# Antibody recognition of the amino terminus of a UPF0033 domain

A protein's amino-terminal loop poses an awkward chemical problem: it offers little hydrophobic surface, and its backbone groups need new hydrogen-bond partners once water is displaced. The site considered here, on a UPF0033 domain-containing protein from the TACK group, combines such a loop with strands bearing both acidic and basic side chains. The binder is an antibody Fv. All structures and binding outcomes described here are computed, and none is measured.

Target sequence: MSSLKIYKELDLTSSSCAGPIGELSSVIDELRDGEAVKVILGDEATKKDITLWSKKKGLKIVQESQEGSKYVLLISK

Starting design: VH: QVQLQESGPGLVKPSQTLSLTCSFSGFSLSEEGIEVGWIRQPSGKGLEWLAYIDWDDDTGYNPSLKSRLTISKDTSKNQVSLKITSVTAADTAVYFCARESIYPLDYWGQGTLVTVSS VL: DIQMTQSTSSLSASVGDRVTITCRASQRIISNLAWYQQKPGKAVKLLINYARTLQSGVPSRFSGSGSGTDYTLTISSLQQEDFATYFCQQTYSDTVTFGQGTKLEIK

Numbering is sequential along each chain, and binder residues are marked heavy or light. Initially, the heavy chain mainly holds target Met1 to Leu4, while the light chain covers target Lys5, Ile6 and the neighbouring strands. Each mutant is made from, and compared with, the working design, meaning the best so far.

## The terminal loop and its flanks

With heavy Gly33 to Trp, heavy Ile34 to His and light Asn32 to Met, predicted binding comes out much weaker than for the starting design. Heavy Gly33 originally hydrogen-bonds through its backbone to target Ser2, and light Asn32 bonds to the backbone of target Ile6. The mutant cannot be placed reliably, so crowding by tryptophan and loss of the asparagine amide are only possible causes.

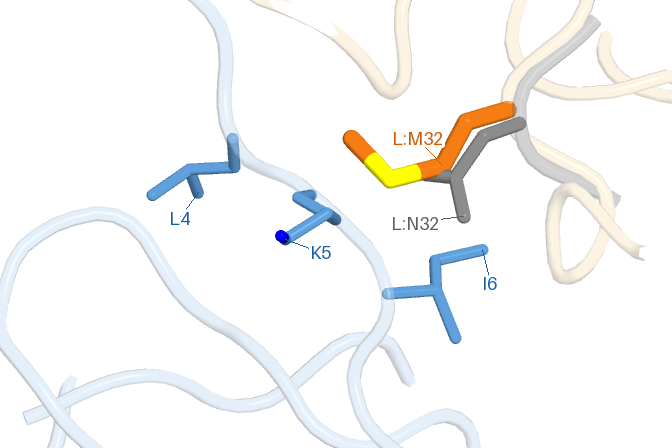
Light Asn32 to Met, overlaid on the earlier pose, with the old side chain gray, the new one orange and target Leu4, Lys5 and Ile6 blue. Dashes in these pictures mark polar contacts in a single prediction; the text goes by what most predictions agree on, which may be fewer bonds.

For the mutant combining heavy Glu35 to Asp, light Ile30 to Leu and light Asn49 to Tyr, computed affinity declines. The original residues respectively hydrogen-bond to target Ser2, rest against target Ile6 and Glu9, and hydrogen-bond to target Gln63. No dependable structure shows which change matters.

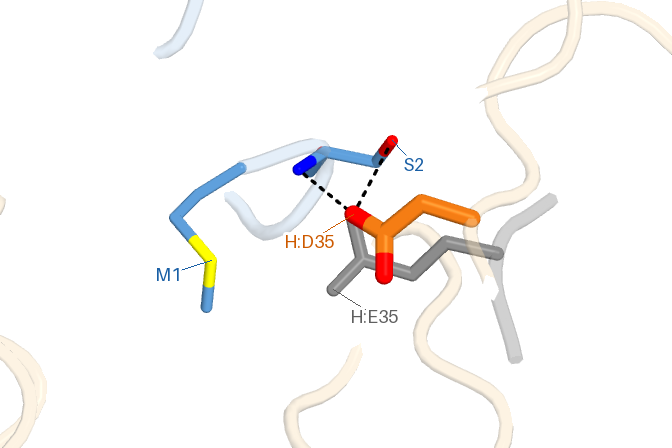
Heavy Glu35 to Asp beside target Met1 and Ser2.

The mutant carrying light Ile30 to Phe, Tyr50 to Phe and Arg52 to Ser is predicted to bind about as well as the working design, which stays. Light Phe30 touches target Glu9 but no longer Ile6, and light Phe50 keeps the ring's packing without the bond to the target Leu4 backbone. Light Ser52 replaces a salt bridge to target Glu67 with a hydrogen bond. Gains and losses may cancel.

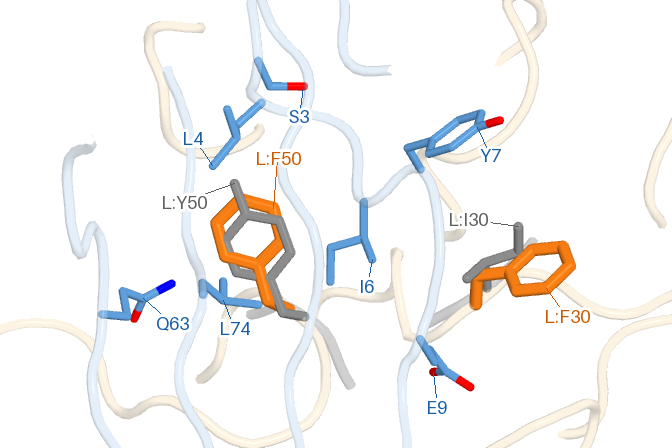
Light Tyr50 to Phe and Ile30 to Phe near target Leu4, Ile6, Glu9, Gln63 and Leu74.

With heavy Ile102 to His and light Asn32 to Trp, modelled binding comes out far weaker. The replaced residues hydrogen-bond to the target backbone at Leu4 and Ile6 and pack against the loop. The new geometry is uncertain, but the rings may fit poorly so near that backbone.

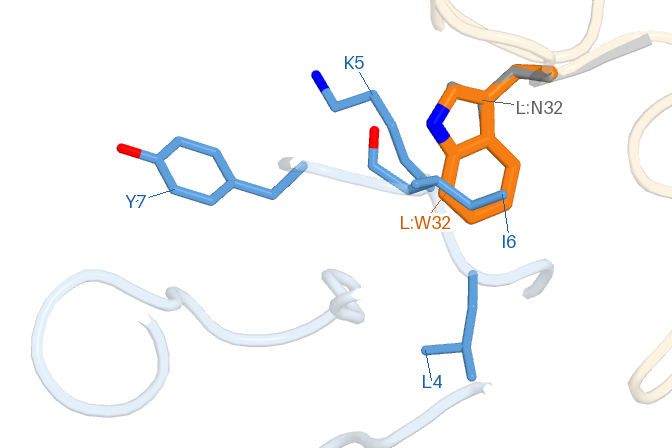
Light Asn32 to Trp, overlaid on the earlier pose, with target Leu4 through Tyr7.

For the mutant with heavy Gly33 to Leu, light Asn32 to Trp and light Asp94 to Tyr, predicted affinity declines sharply. Larger side chains replace hydrogen-bond partners of target Ser2 and Ile6 and a residue grazing target Met1. Crowding is plausible, although no trustworthy complex emerges to show it.

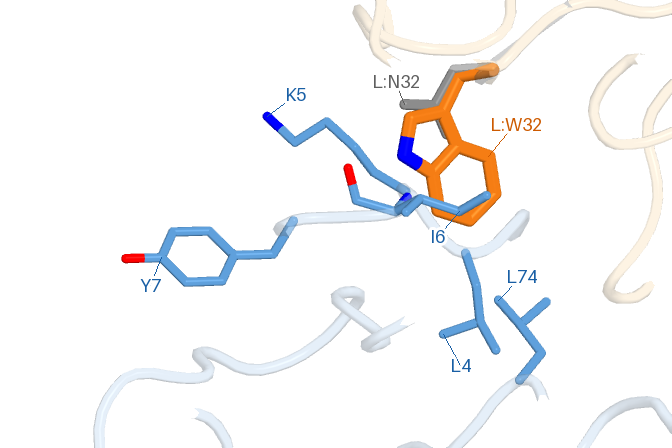
Light Asn32 to Trp, overlaid on the earlier pose, with target Leu4 through Tyr7 and Leu74.

The mutant bearing heavy Ile34 to Leu, heavy Ser101 to Gln and light Tyr92 to Ala is a weaker predicted binder. In the working design, heavy Ser101 pairs backbone to backbone with target Ser3, and light Tyr92 lies against target Lys5. Either contact may suffer, but the mutant's placement is unresolved.

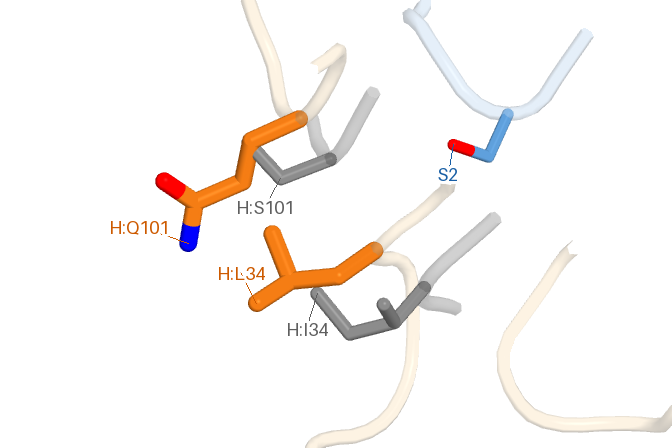
Heavy Ser101 to Gln and Ile34 to Leu with target Ser2.

With heavy Ile34 to Met alone, computed binding comes out about equal to the working design, and the change is not kept. Both residues merely brush target Ser2, suggesting that this side chain contributes little directly.

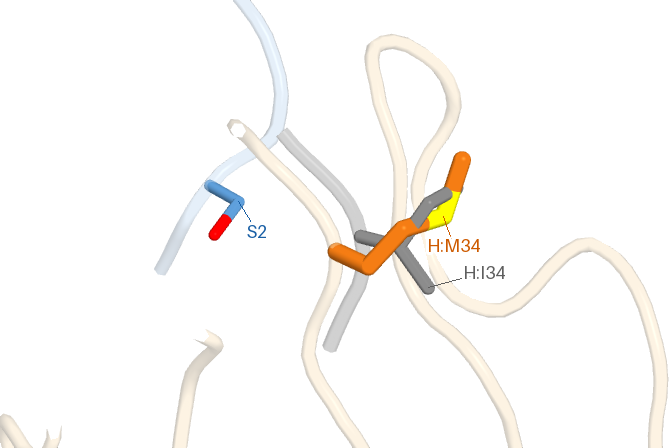
Heavy Ile34 to Met near target Ser2.

## The charged rim and the approach to the terminus

For the light Ser31 to His mutant, predicted affinity declines. The serine hydrogen-bonds to target Glu9. A bulkier imidazole may be unable to reproduce that geometry, though its contacts cannot be assigned.

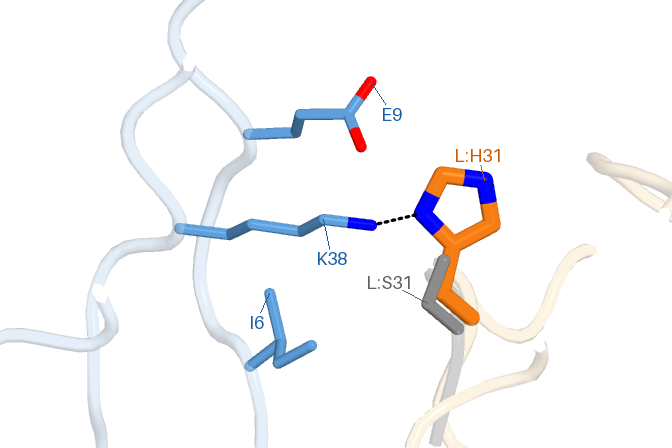
Light Ser31 to His among target Ile6, Glu9 and Lys38.

The mutant with heavy Glu100 to His, light Ile30 to Glu and light Tyr92 to Gln is expected to be a much weaker binder. The original residues hydrogen-bond to target Ser3 and pack against target Lys5, Ile6 and Glu9. A new carboxylate near target Glu9 could be repelled, but no reliable structure confirms this.

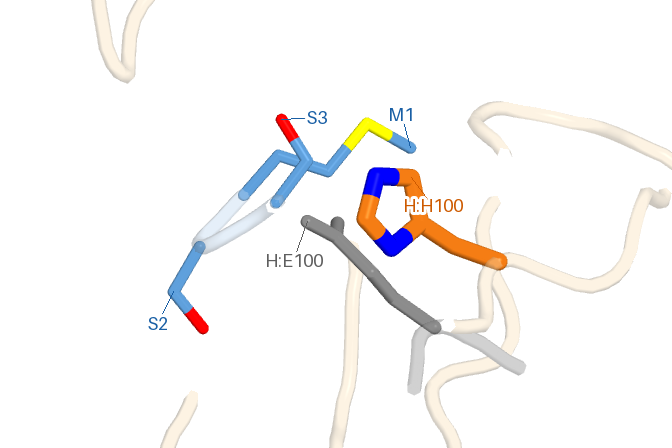
Heavy Glu100 to His beside target Met1, Ser2 and Ser3.

With light Arg52 to Ser alone, predicted binding comes out stronger, and this mutant becomes the working design. Arginine forms a salt bridge with target Glu67 but also sits near the positive charge of target Lys38. Serine touches and hydrogen-bonds to the same glutamate. Relief of repulsion plausibly outweighs losing both the salt bridge and a bond from light Thr53 to target Gln63. The two phenylalanine changes may have masked this benefit earlier.

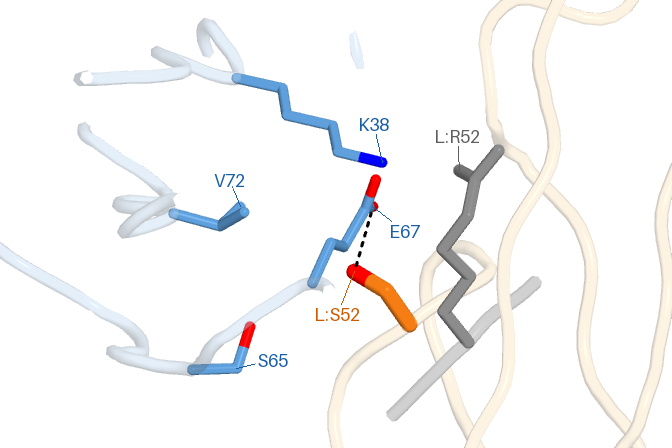
Light Arg52 to Ser with target Lys38, Ser65, Glu67 and Val72.

For the light Asp94 to Ile mutant, modelled affinity declines. Either residue only skims target Met1, so the direct contacts offer no explanation, although heavy Pro104 loses its packing against target Ser3.

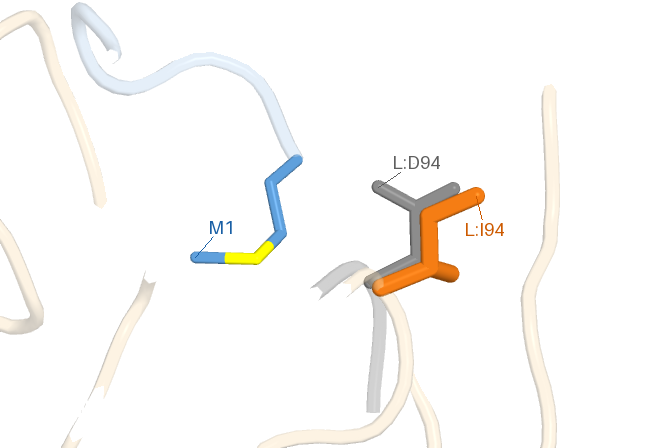
Light Asp94 to Ile near target Met1.

## The pocket around the terminal methionine

The mutant combining heavy Ile34 to Tyr, heavy Glu100 to Ser and light Tyr50 to Ser is a stronger predicted binder, and all three changes are carried forward. Heavy Ser100 gives up hydrogen bonds to target Ser2 and Ser3, light Ser50 gives up the ring's packing and the bond to target Leu4, and heavy Tyr34 remains peripheral. Meanwhile, heavy Tyr52 and light Asp94 settle against target Met1, and light Thr53 regains its bond to target Gln63. Removing a carboxylate that is costly to bury may help, but the contacts do not clearly explain the gain.

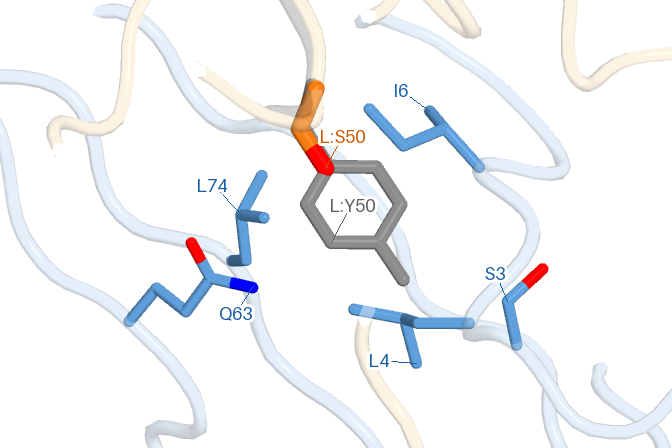
Light Tyr50 to Ser with target Ser3, Leu4, Ile6, Gln63 and Leu74.

With heavy Glu35 to Asp and Ser100 to Ile, computed binding comes out stronger, and both changes join the working design. The shorter acid preserves the hydrogen bonds to target Ser2. Where heavy Ser100 scarcely reaches the target, isoleucine packs against its Met1 and Ser3. Added nonpolar contact is a reasonable explanation, although neither change is tested alone.

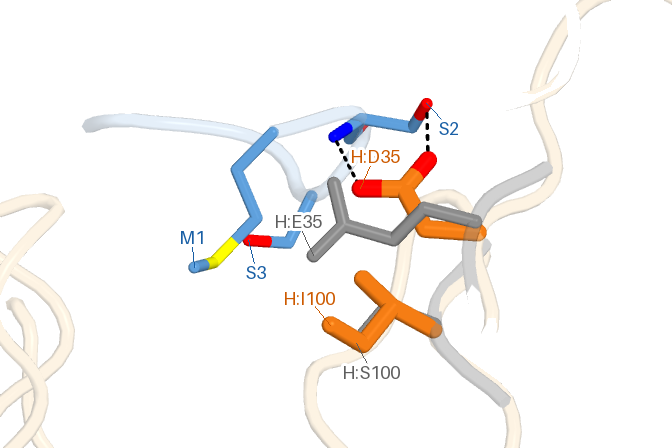
Heavy Glu35 to Asp and Ser100 to Ile around target Met1, Ser2 and Ser3.

## Along the loop backbone

For the light Tyr92 to Ser mutant, predicted affinity falls steeply. The tyrosine now hydrogen-bonds to target Lys5 through its backbone, which serine could also do. The mutant has no settled placement, and the ring may be needed to support its own loop.

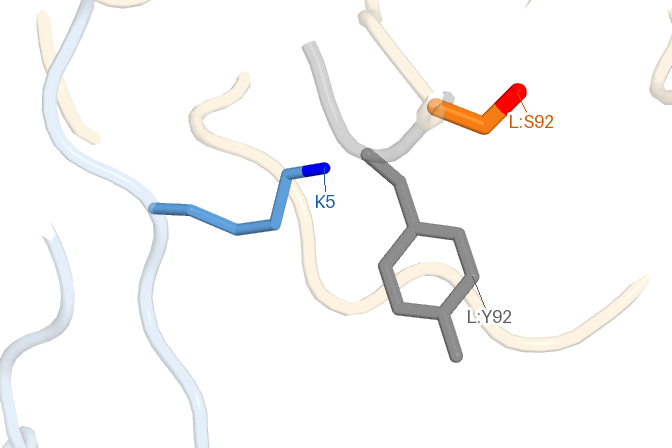
Light Tyr92 to Ser, overlaid on the earlier pose, beside target Lys5.

The mutant carrying heavy Asp35 to Val, heavy Tyr52 to Phe and light Ser50 to Tyr is modelled as a far weaker binder. Heavy Phe52 still touches target Met1, and light Tyr50 recovers contacts with target Leu4, Ile6 and Leu74. Valine, however, loses the acid's hold on target Ser2, and heavy Ser101 no longer pairs with target Ser3. Loss of these polar anchors is the likeliest cause.

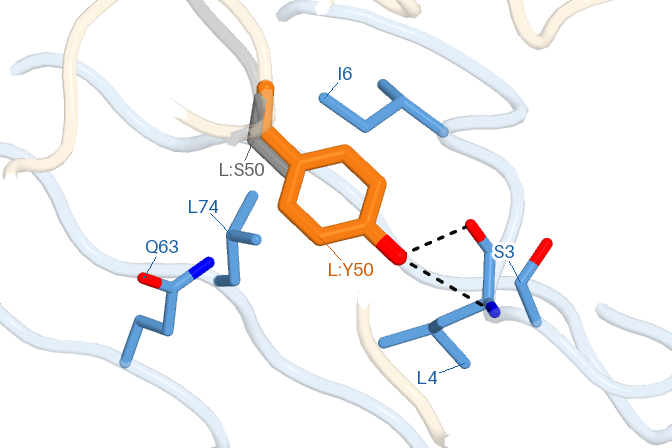
Light Ser50 to Tyr with target Ser3, Leu4, Ile6, Gln63 and Leu74.

With heavy Asp54 to Thr and Ser101 to Asn, predicted binding comes out much weaker. The aspartate hardly meets target Ser2, whereas the serine pairs with the backbone of target Ser3. That pairing may be disturbed, but the new arrangement is uncertain.

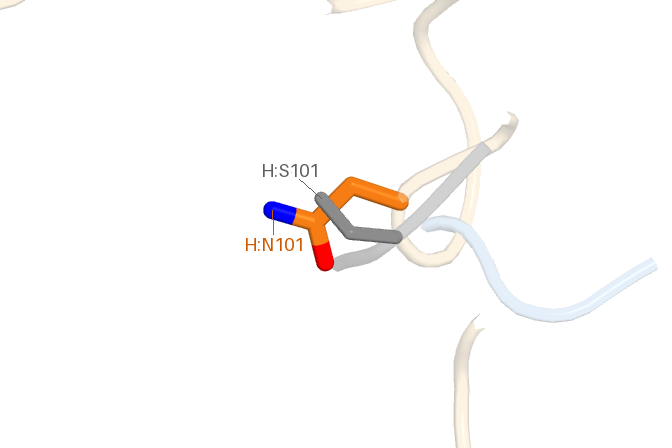
Heavy Ser101 to Asn, overlaid on the earlier pose.

For the heavy Ser101 to Leu mutant, computed affinity declines greatly, and no convincing complex results. Because the serine bonds to target Ser3 through its backbone, this isolated change suggests that the pairing needs a small side chain, consistent with the glutamine and asparagine mutants.

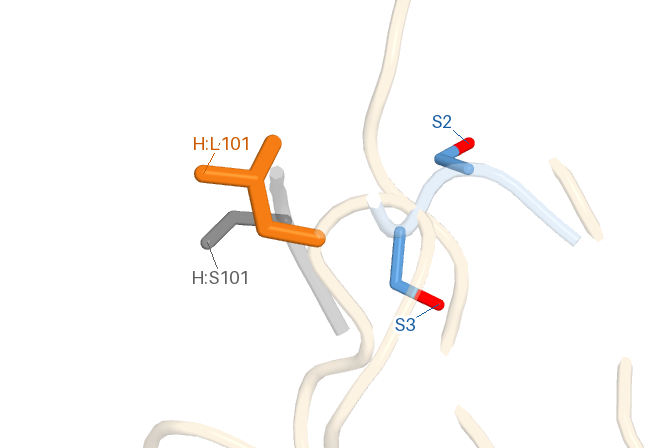
Heavy Ser101 to Leu, overlaid on the earlier pose, near target Ser2 and Ser3.

The mutant with heavy Gly33 to Ala and light Thr91 to Val is predicted to be a weaker binder than the working design. Heavy position 33 only grazes target Ser2 before and after, and light position 91 makes no lasting contact, so the interface leaves this result unexplained.

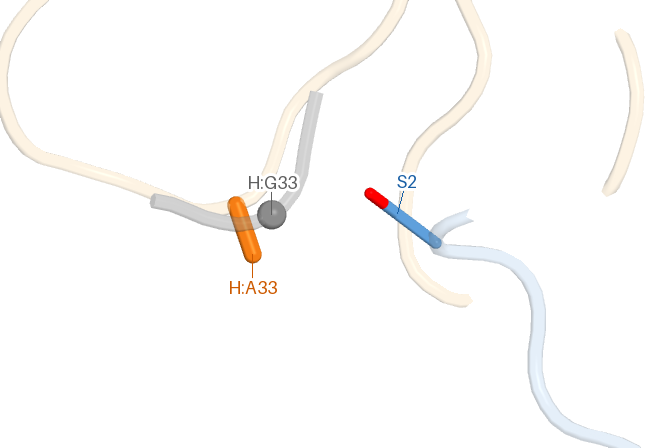
Heavy Gly33 to Ala near target Ser2.

## The interface as a whole

The best design carries heavy Ile34 to Tyr, Glu35 to Asp and Glu100 to Ile, with light Tyr50 to Ser and Arg52 to Ser. It is predicted to bind far more strongly than the start, and its interface is modelled with confidence.

Its sequence is: VH: QVQLQESGPGLVKPSQTLSLTCSFSGFSLSEEGYDVGWIRQPSGKGLEWLAYIDWDDDTGYNPSLKSRLTISKDTSKNQVSLKITSVTAADTAVYFCARISIYPLDYWGQGTLVTVSS VL: DIQMTQSTSSLSASVGDRVTITCRASQRIISNLAWYQQKPGKAVKLLINSASTLQSGVPSRFSGSGSGTDYTLTISSLQQEDFATYFCQQTYSDTVTFGQGTKLEIK

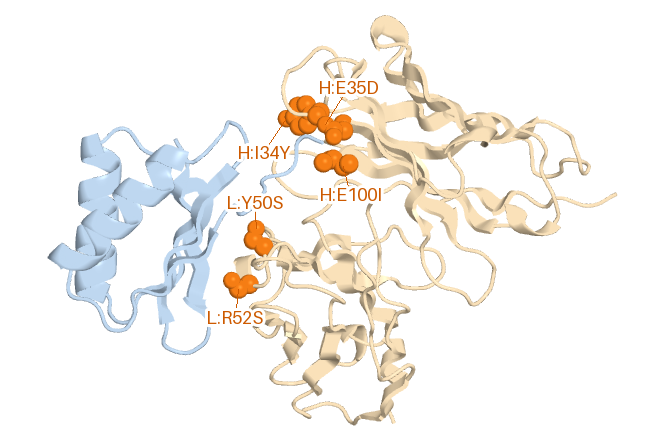
The whole complex, with the target pale blue, the binder pale orange and side chains that differ from the start as orange spheres.

The predictions favor a binder that satisfies the loop's polar groups: an acid at heavy 35 for target Ser2, backbone pairing from heavy Ser101 and Ile102 to target Ser3 and Leu4, and light Asn32 for the target Ile6 backbone. Around target Met1 they favor nonpolar and aromatic surfaces, supplied by heavy Trp49, Tyr52 and Ile100 and light Val96. Along the strands they favor small, neutral hydrogen-bonding residues, with light Ser31 facing target Glu9 and Lys38, light Asn49 and Thr53 facing target Gln63, and light Ser52 facing target Ser65 and Glu67.

They disfavor enlarging heavy Ser101 or light Ser31, removing the ring of light Tyr92, and placing positive charge beside target Lys38. Bulk at heavy 33 or light 32 and loss of the acid at heavy 35 also appear unfavorable, although that evidence comes only from combined changes.